Nanobody mutations against a Prevotellaceae DUF4878 protein

The target is a DUF4878 domain-containing protein from Prevotellaceae, possibly a single domain of it. The binding site combines a helical stretch, the loop leading into it and residues near the C-terminus.

Target sequence: MTSCGGGGNTPKAVAEKAVKCLQDKDYDKFADLVYMKVKEGEDPEAGKKMLSGMMQGKADKMYEKKGGIKSYEALSEQIDESGESAVVKMKIMYGDGSDKEDDIKLKKDEQGNWKIDMGK

The binder is a 119-residue nanobody with this starting sequence: QVQLQESGGGLVQAGGSLRLSCAASERTGRILMSGWYRQAPGKEREFVATIDSFGNTDYADSVKGRFTISRDNAKNTVYLQMNSLKPEDTAVYYCAAIFNEDSTLYLYWGQGTQVTVSS

Co-folded model of the target and the binder:
Amino acid sequence: MTSCGGGGNTPKAVAEKAVKCLQDKDYDKFADLVYMKVKEGEDPEAGKKMLSGMMQGKADKMYEKKGGIKSYEALSEQIDESGESAVVKMKIMYGDGSDKEDDIKLKKDEQGNWKIDMGK
Amino acid sequence: QVQLQESGGGLVQAGGSLRLSCAASERTGRILMSGWYRQAPGKEREFVATIDSFGNTDYADSVKGRFTISRDNAKNTVYLQMNSLKPEDTAVYYCAAIFNEDSTLYLYWGQGTQVTVSS
């Protein structure tokens, strides 16, 4: 993919897109990929901006101290029996040569789109 | 429903200090992230500070070194200590929290509290 926001609607594709957004520092697009409910009548864009801002602060400290996200690879994808939840194991390589394996949880939203599940 | 209530705003001279409070109706242990945002007239709402459930904090560049976010879980309250205030800090300050309830993230906002910094 050439930019953040591409790819299909599978747990693996969405997880890769999410890491690509962090790599590209596109926290607004990252926030679009996160499953979050907003109370009826509240502005959903304000909620996305809040999450984007929180992720920007966190990511700038975590990833930029390590030289940024250099590369990433999905190691596995497991979709549960219901077809509504999934886990993607992701290996993330940083610019300083360190790496981390992370389990990225996903669930389907009400429109059938896979979203990052930052809950439990 | 979760409710967030800000307090501590007001009028202060440049160089002064204020401490904002944001009380939640739910225990803070269910809060994934808490934050402070502000909106000046004619501008978009902007990020000020965040604190996550592990106590990690972050700040907008414009407030680093002057503002401190903190949490008191026993009181279900998040604070913003604002020191060395400048006229540019004049805004409505909003508390926000992302709650993890029953495996679903929910976003709640407070009503806002006015901070006015005069020269």

All structures and binding effects here, however plausible, are computed rather than measured. Numbering is sequential along each chain and follows no antibody scheme. Each mutant is built on and compared with the reference, meaning the best design so far.

L107F changes a CDR3 leucine that lies against target Met36, Gly47 and Met50 and pairs its backbone with target Lys37. When it is introduced, predicted binding improves greatly. The phenylalanine keeps these contacts and also reaches target Val38 and Ala46, so the ring probably fills the nonpolar space between loop and helix more completely. This mutant becomes the reference.

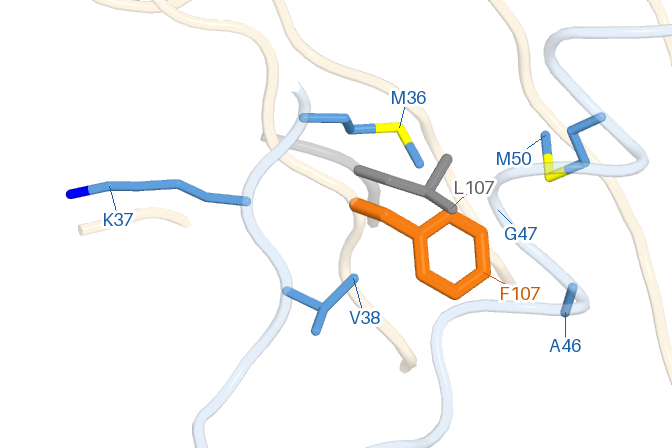
L107F, with the old side chain in gray, the new one in orange, and target Met36, Lys37, Val38, Ala46, Gly47 and Met50 in blue. In every panel, a dashed line is a polar contact in that particular model; the discussion ignores those that don't recur across predictions.

S34G removes a CDR1 side chain at a position that only grazes target Met50. Binding holds steady in the model. Glycine is just as marginal a contact, suggesting that the serine contributes little, and the reference stays.

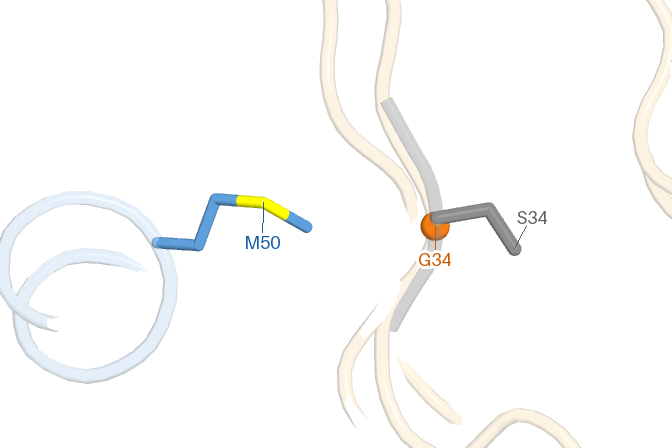
S34G beside target Met50.

N56Y+I98K alters a CDR2 asparagine just within reach of target Lys61 and a CDR3 isoleucine resting on target Met36, Met50 and Leu51. Predicted affinity is far lower than for the reference. The binder shifts, and although its Tyr56 meets target Lys61, its Lys98 leaves the hydrophobic patch and merely brushes target Lys120. Losing that packing is the likely cause, though the two mutations are not separated.

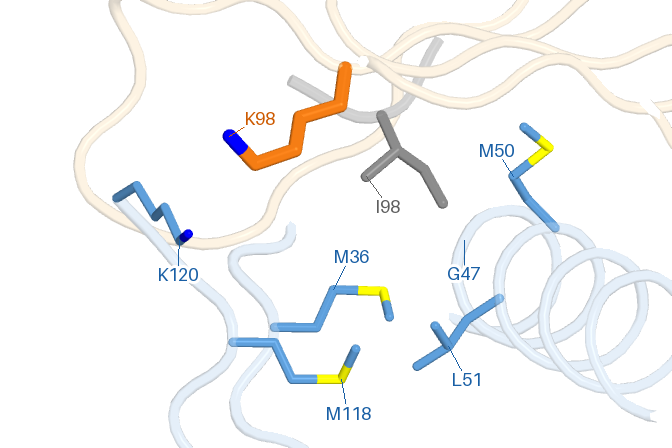
I98K with target Met36, Met50, Leu51 and Lys120.

A96Y enlarges a CDR3 alanine in faint contact with target Met50. The change badly hurts predicted binding. No reliable bound arrangement emerges, perhaps because there is no room here for a ring.

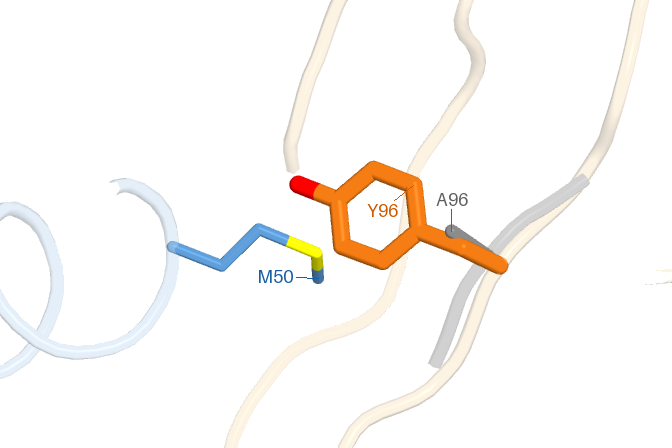
A96Y laid onto the reference pose, near target Met50.

L32D+S103G replaces a CDR1 leucine that skims target Met54 and a CDR3 serine loosely adjoining target Lys107, Asp117, Gly119 and Lys120. The pair is predicted to be detrimental to binding. Both new residues keep the same light contacts, which leaves the loss unexplained. A charge beside methionine or a more flexible CDR3 could be responsible.

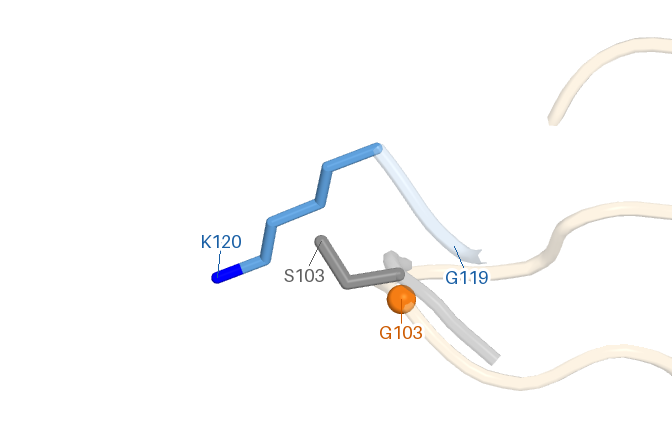
S103G near target Gly119 and Lys120.

S103R puts a long, positive side chain in place of that same loosely held serine. It seems to leave computed affinity intact. The arginine lies along target Lys120 and hydrogen bonds to its backbone, while its own backbone bonds to target Lys107. These gains may be offset by the like charge of nearby target Lys105 and by the loss of the hydrogen bond from binder Asn100 to target Gly119. The mutation is not kept.

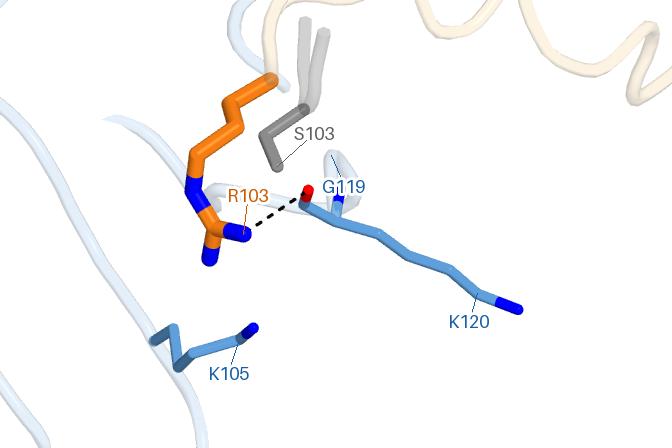
S103R with target Lys105, Gly119 and Lys120.

S103D+F107Y makes the serine acidic and adds a hydroxyl to the ring seated among target Met36, Val38, Ala46, Gly47 and Met50. With both introduced, predicted binding is greatly weakened. Binder Asp103 contacts target Lys120. Binder Tyr107 keeps the ring's neighbors and hydrogen bonds to the backbone of target Asp43 and Gly47, but no longer pairs with target Lys37. The hydroxyl may pull CDR3 out of position, though the aspartate could also be at fault.

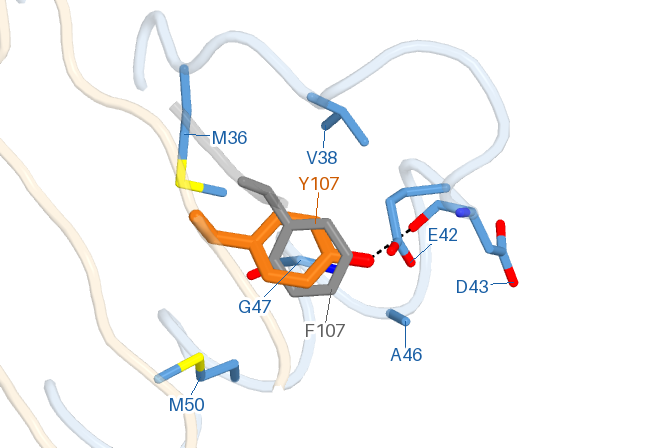
F107Y among target Met36, Val38, Asp43, Ala46, Gly47 and Met50.

N100D+L105V changes two CDR3 residues. The asparagine bonds to the backbone of target Gly119, and the leucine sits on target Met36 and Met118 while pairing its backbone with target Lys37. Modelled binding drops sharply. The valine keeps the leucine's partners and the aspartate bonds to the backbone of target Lys120 instead, but binder Thr104 loses target Tyr35 and Lys107. Either mutation may have unsettled the fit of the loop.

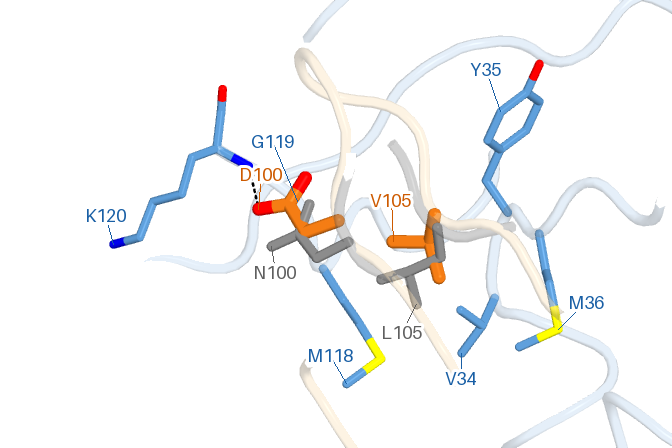
N100D+L105V with target Tyr35, Met36, Met118, Gly119 and Lys120.

N56Y+L105E swaps the asparagine near target Lys61 for tyrosine and the leucine on target Met36 and Met118 for glutamate. This mutant's expected affinity is far below that of the reference. It cannot be placed on the target with confidence, plausibly because a carboxylate is costly to bury against methionines.

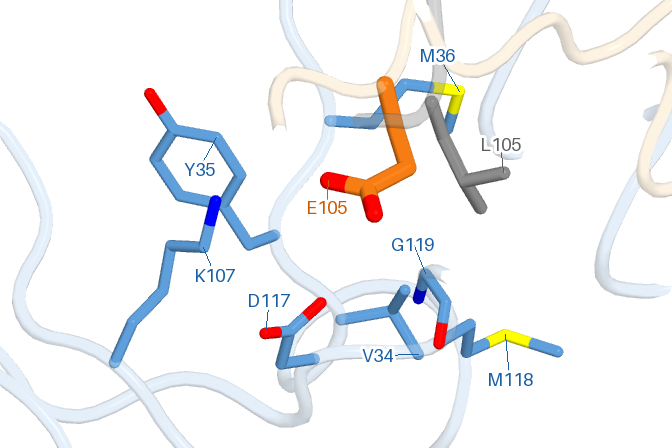
L105E with target Tyr35, Met36, Asp117 and Met118.

S34M+N56W enlarges two residues at the fringe of the interface, next to target Met50 and Lys61 respectively. The change hurts predicted binding. The new methionine remains peripheral, while the tryptophan settles on target Gly53, Met54 and Gly57. Meanwhile binder Thr50 loses target Met50 and binder Thr104 loses its bond to target Lys107, so the added bulk may disturb more than it contributes.

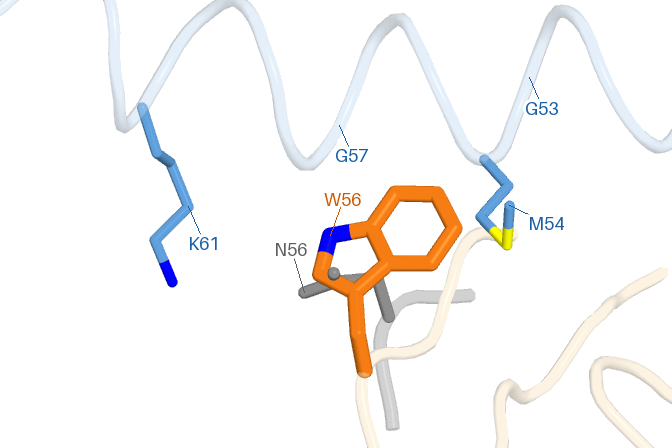
N56W beside target Gly53, Met54, Gly57 and Lys61.

F54W+I98Y replaces a CDR2 phenylalanine that grazes target Lys61 and the isoleucine on target Met36, Met50 and Leu51. Applied to this binder, the pair is predicted to be highly detrimental. There is no dependable structure to inspect, but tyrosine may be too large or too polar for the isoleucine's place.

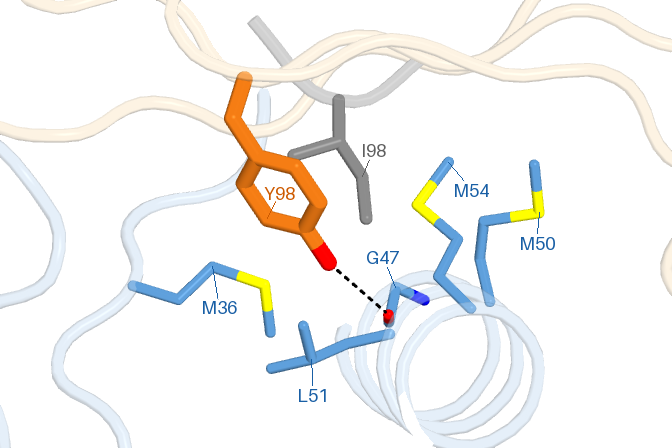
I98Y with target Met36, Gly47, Met50, Leu51 and Met54.

S103V puts a branched, nonpolar residue in place of the serine bordering target Gly119 and Lys120. It seems to diminish computed affinity greatly. The valine contacts target Lys120, and binder Asn100 loses its bond to target Gly119. S103R loses that bond too without a net penalty, so the contacts alone do not explain the result. Branching close to the backbone may suit this part of the loop poorly.

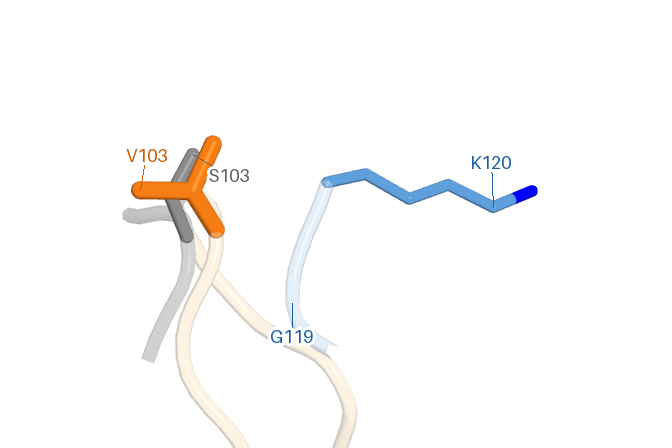
S103V near target Gly119 and Lys120.

I98D+L105D turns acidic the two residues that together cover target Met36, Met50, Leu51 and Met118. When it is introduced, predicted binding is severely weakened. No convincing complex forms in the model, as would be expected if short, charged side chains can neither cover this greasy surface nor easily shed their water.

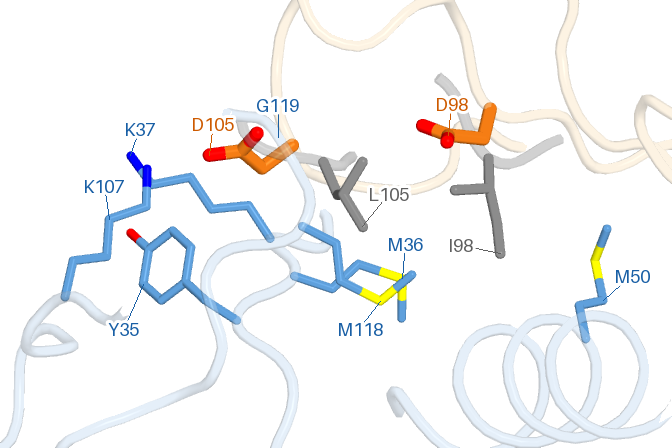
I98D+L105D laid onto the reference pose, with target Met36, Met50 and Met118.

T50L+F107I changes a CDR2 threonine on target Met50 and the phenylalanine lodged between the target's loop and helix. Binding falls steeply in the model. The leucine moves to target Met54, and the isoleucine gives up target Val38 and Ala46 along with the backbone pairing to target Lys37. This fits a need for the ring's reach, although T50L may share the blame.

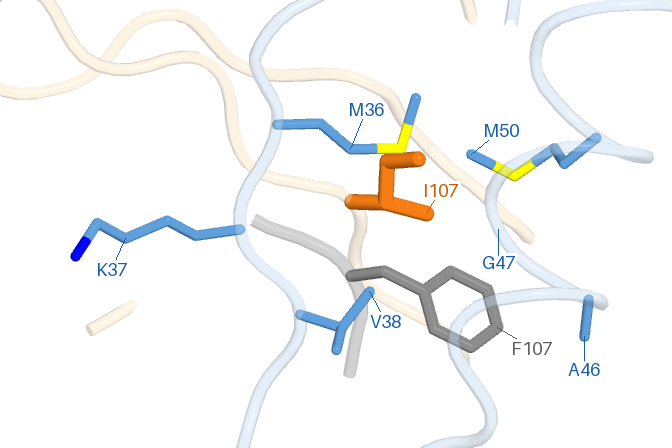
F107I with target Met36, Lys37, Val38, Ala46, Gly47 and Met50.

L32A+N100P trims the leucine near target Met54 and replaces the asparagine bonded to target Gly119. Predicted affinity is much lower than the reference's, and the binder's placement is uncertain. Proline cannot donate a hydrogen bond and restricts the backbone, so it may distort CDR3, but the alanine's share is unknown.

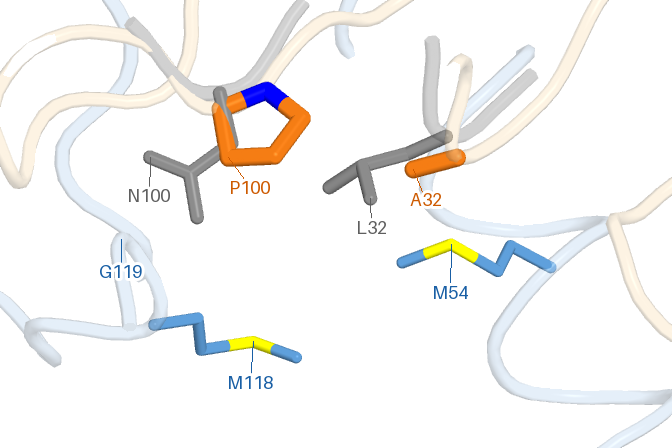
L32A+N100P with target Met54, Met118 and Gly119.

F54M+Y106F alters the phenylalanine close to target Lys61 and a CDR3 tyrosine lying against target Lys37. The change is neutral for predicted binding and is not carried forward. The new methionine finds no lasting partner, while binder Phe106 still rests on target Lys37, suggesting that the tyrosine's hydroxyl is dispensable.

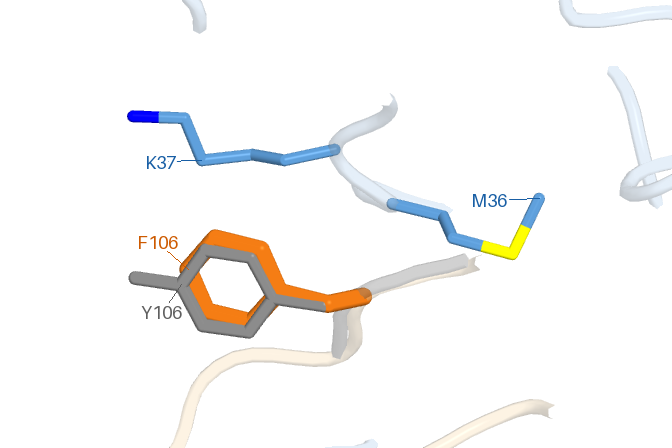
Y106F beside target Met36 and Lys37.

G35S+F54R replaces a CDR1 glycine that just reaches target Met50 and the same phenylalanine by target Lys61. The pair is predicted to be unfavorable for binding. The serine now presses on target Met50 while binder Thr50 loses it, and the arginine makes no stable contact. Crowding at the methionine, or a positive charge near target Lys58 and Lys61, could account for the decline.

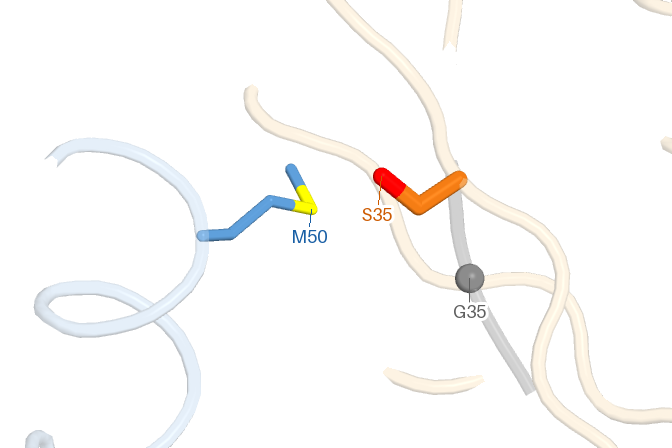
G35S beside target Met50.

M33V+D58K shortens a CDR1 methionine that lies on target Met50 and Met54 and reverses the charge of a CDR2 aspartate with no regular partner. It seems to enhance computed affinity, and the mutant becomes the reference. The valine keeps target Met50 and the lysine reaches target Gly53. Binder Asp52, Phe54 and Ala96 also gain contact with target Met54, Lys58 and Met50, respectively. The binder may sit more snugly along the helix, but neither mutation can be credited alone.

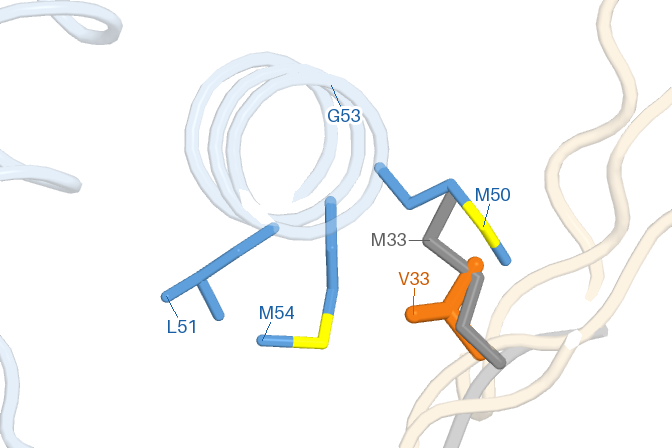
M33V with target Met50, Leu51, Gly53 and Met54.

S53D adds a negative charge at a CDR2 serine that has no consistent contact with the target. When it is introduced, predicted binding is essentially unchanged, and the reference stays. The aspartate forms a salt bridge with target Lys58, but binder Tyr37, Asp52 and Ala96 lose target Ala46, Met54 and Met50, respectively. The ion pair may do no more than repay the lost packing.

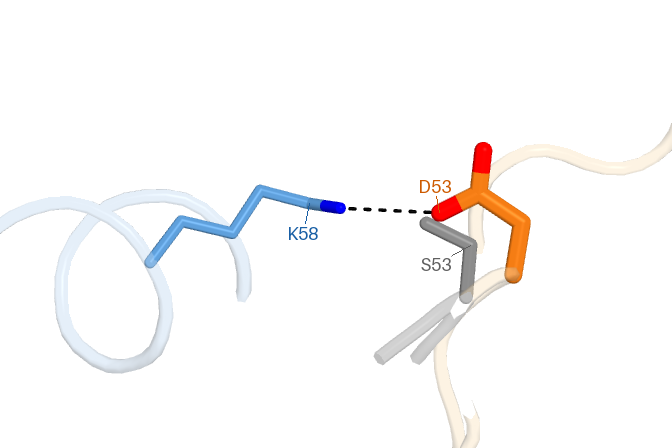
S53D beside target Lys58.

The best design overall is M33V+D58K+L107F. It is predicted to bind far better than the starting nanobody, and its interface is modelled with confidence.

Final sequence: QVQLQESGGGLVQAGGSLRLSCAASERTGRILVSGWYRQAPGKEREFVATIDSFGNTKYADSVKGRFTISRDNAKNTVYLQMNSLKPEDTAVYYCAAIFNEDSTLYFYWGQGTQVTVSS

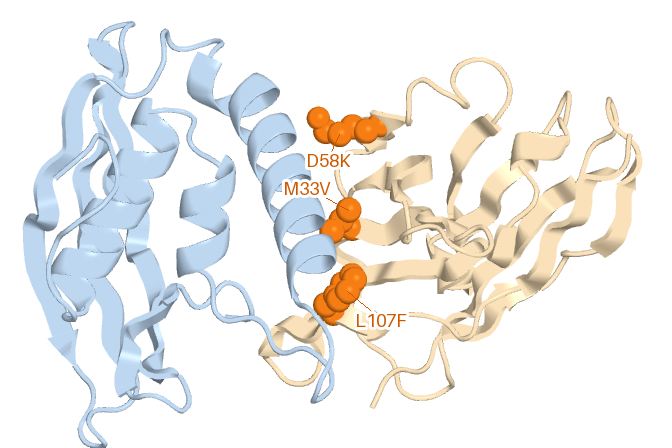
The whole final complex, with the target in pale blue, the binder in pale orange and the side chains from M33V+D58K+L107F as orange spheres.

The predictions favor a binder whose CDR3 covers the target's methionine-rich surface with well-fitted nonpolar side chains. Binder Phe107 is the clearest case, bridging target Met36 and Val38 to Ala46, Gly47 and Met50. Binder Ile98 and Leu105 extend that cover to target Leu51 and Met118, though the evidence for them comes from double mutants. Around this core, the models favor keeping the backbone pairing of binder residues 105 and 107 with target Lys37, an asparagine at binder position 100, a small residue at 96, serine or arginine at 103, and tyrosine or phenylalanine at 106. Along the target helix, they favor binder Val33 and Lys58 taken together.

The predictions argue against charge at binder positions 98 and 105, tyrosine at 96 and valine at 103. Less directly, they argue against tyrosine at 98, proline at 100, valine at 105, and tyrosine or isoleucine at 107. New salt bridges, hydrogen bonds or large rings at the rim bring no predicted gain in these mutants, where they come with losses elsewhere in the interface.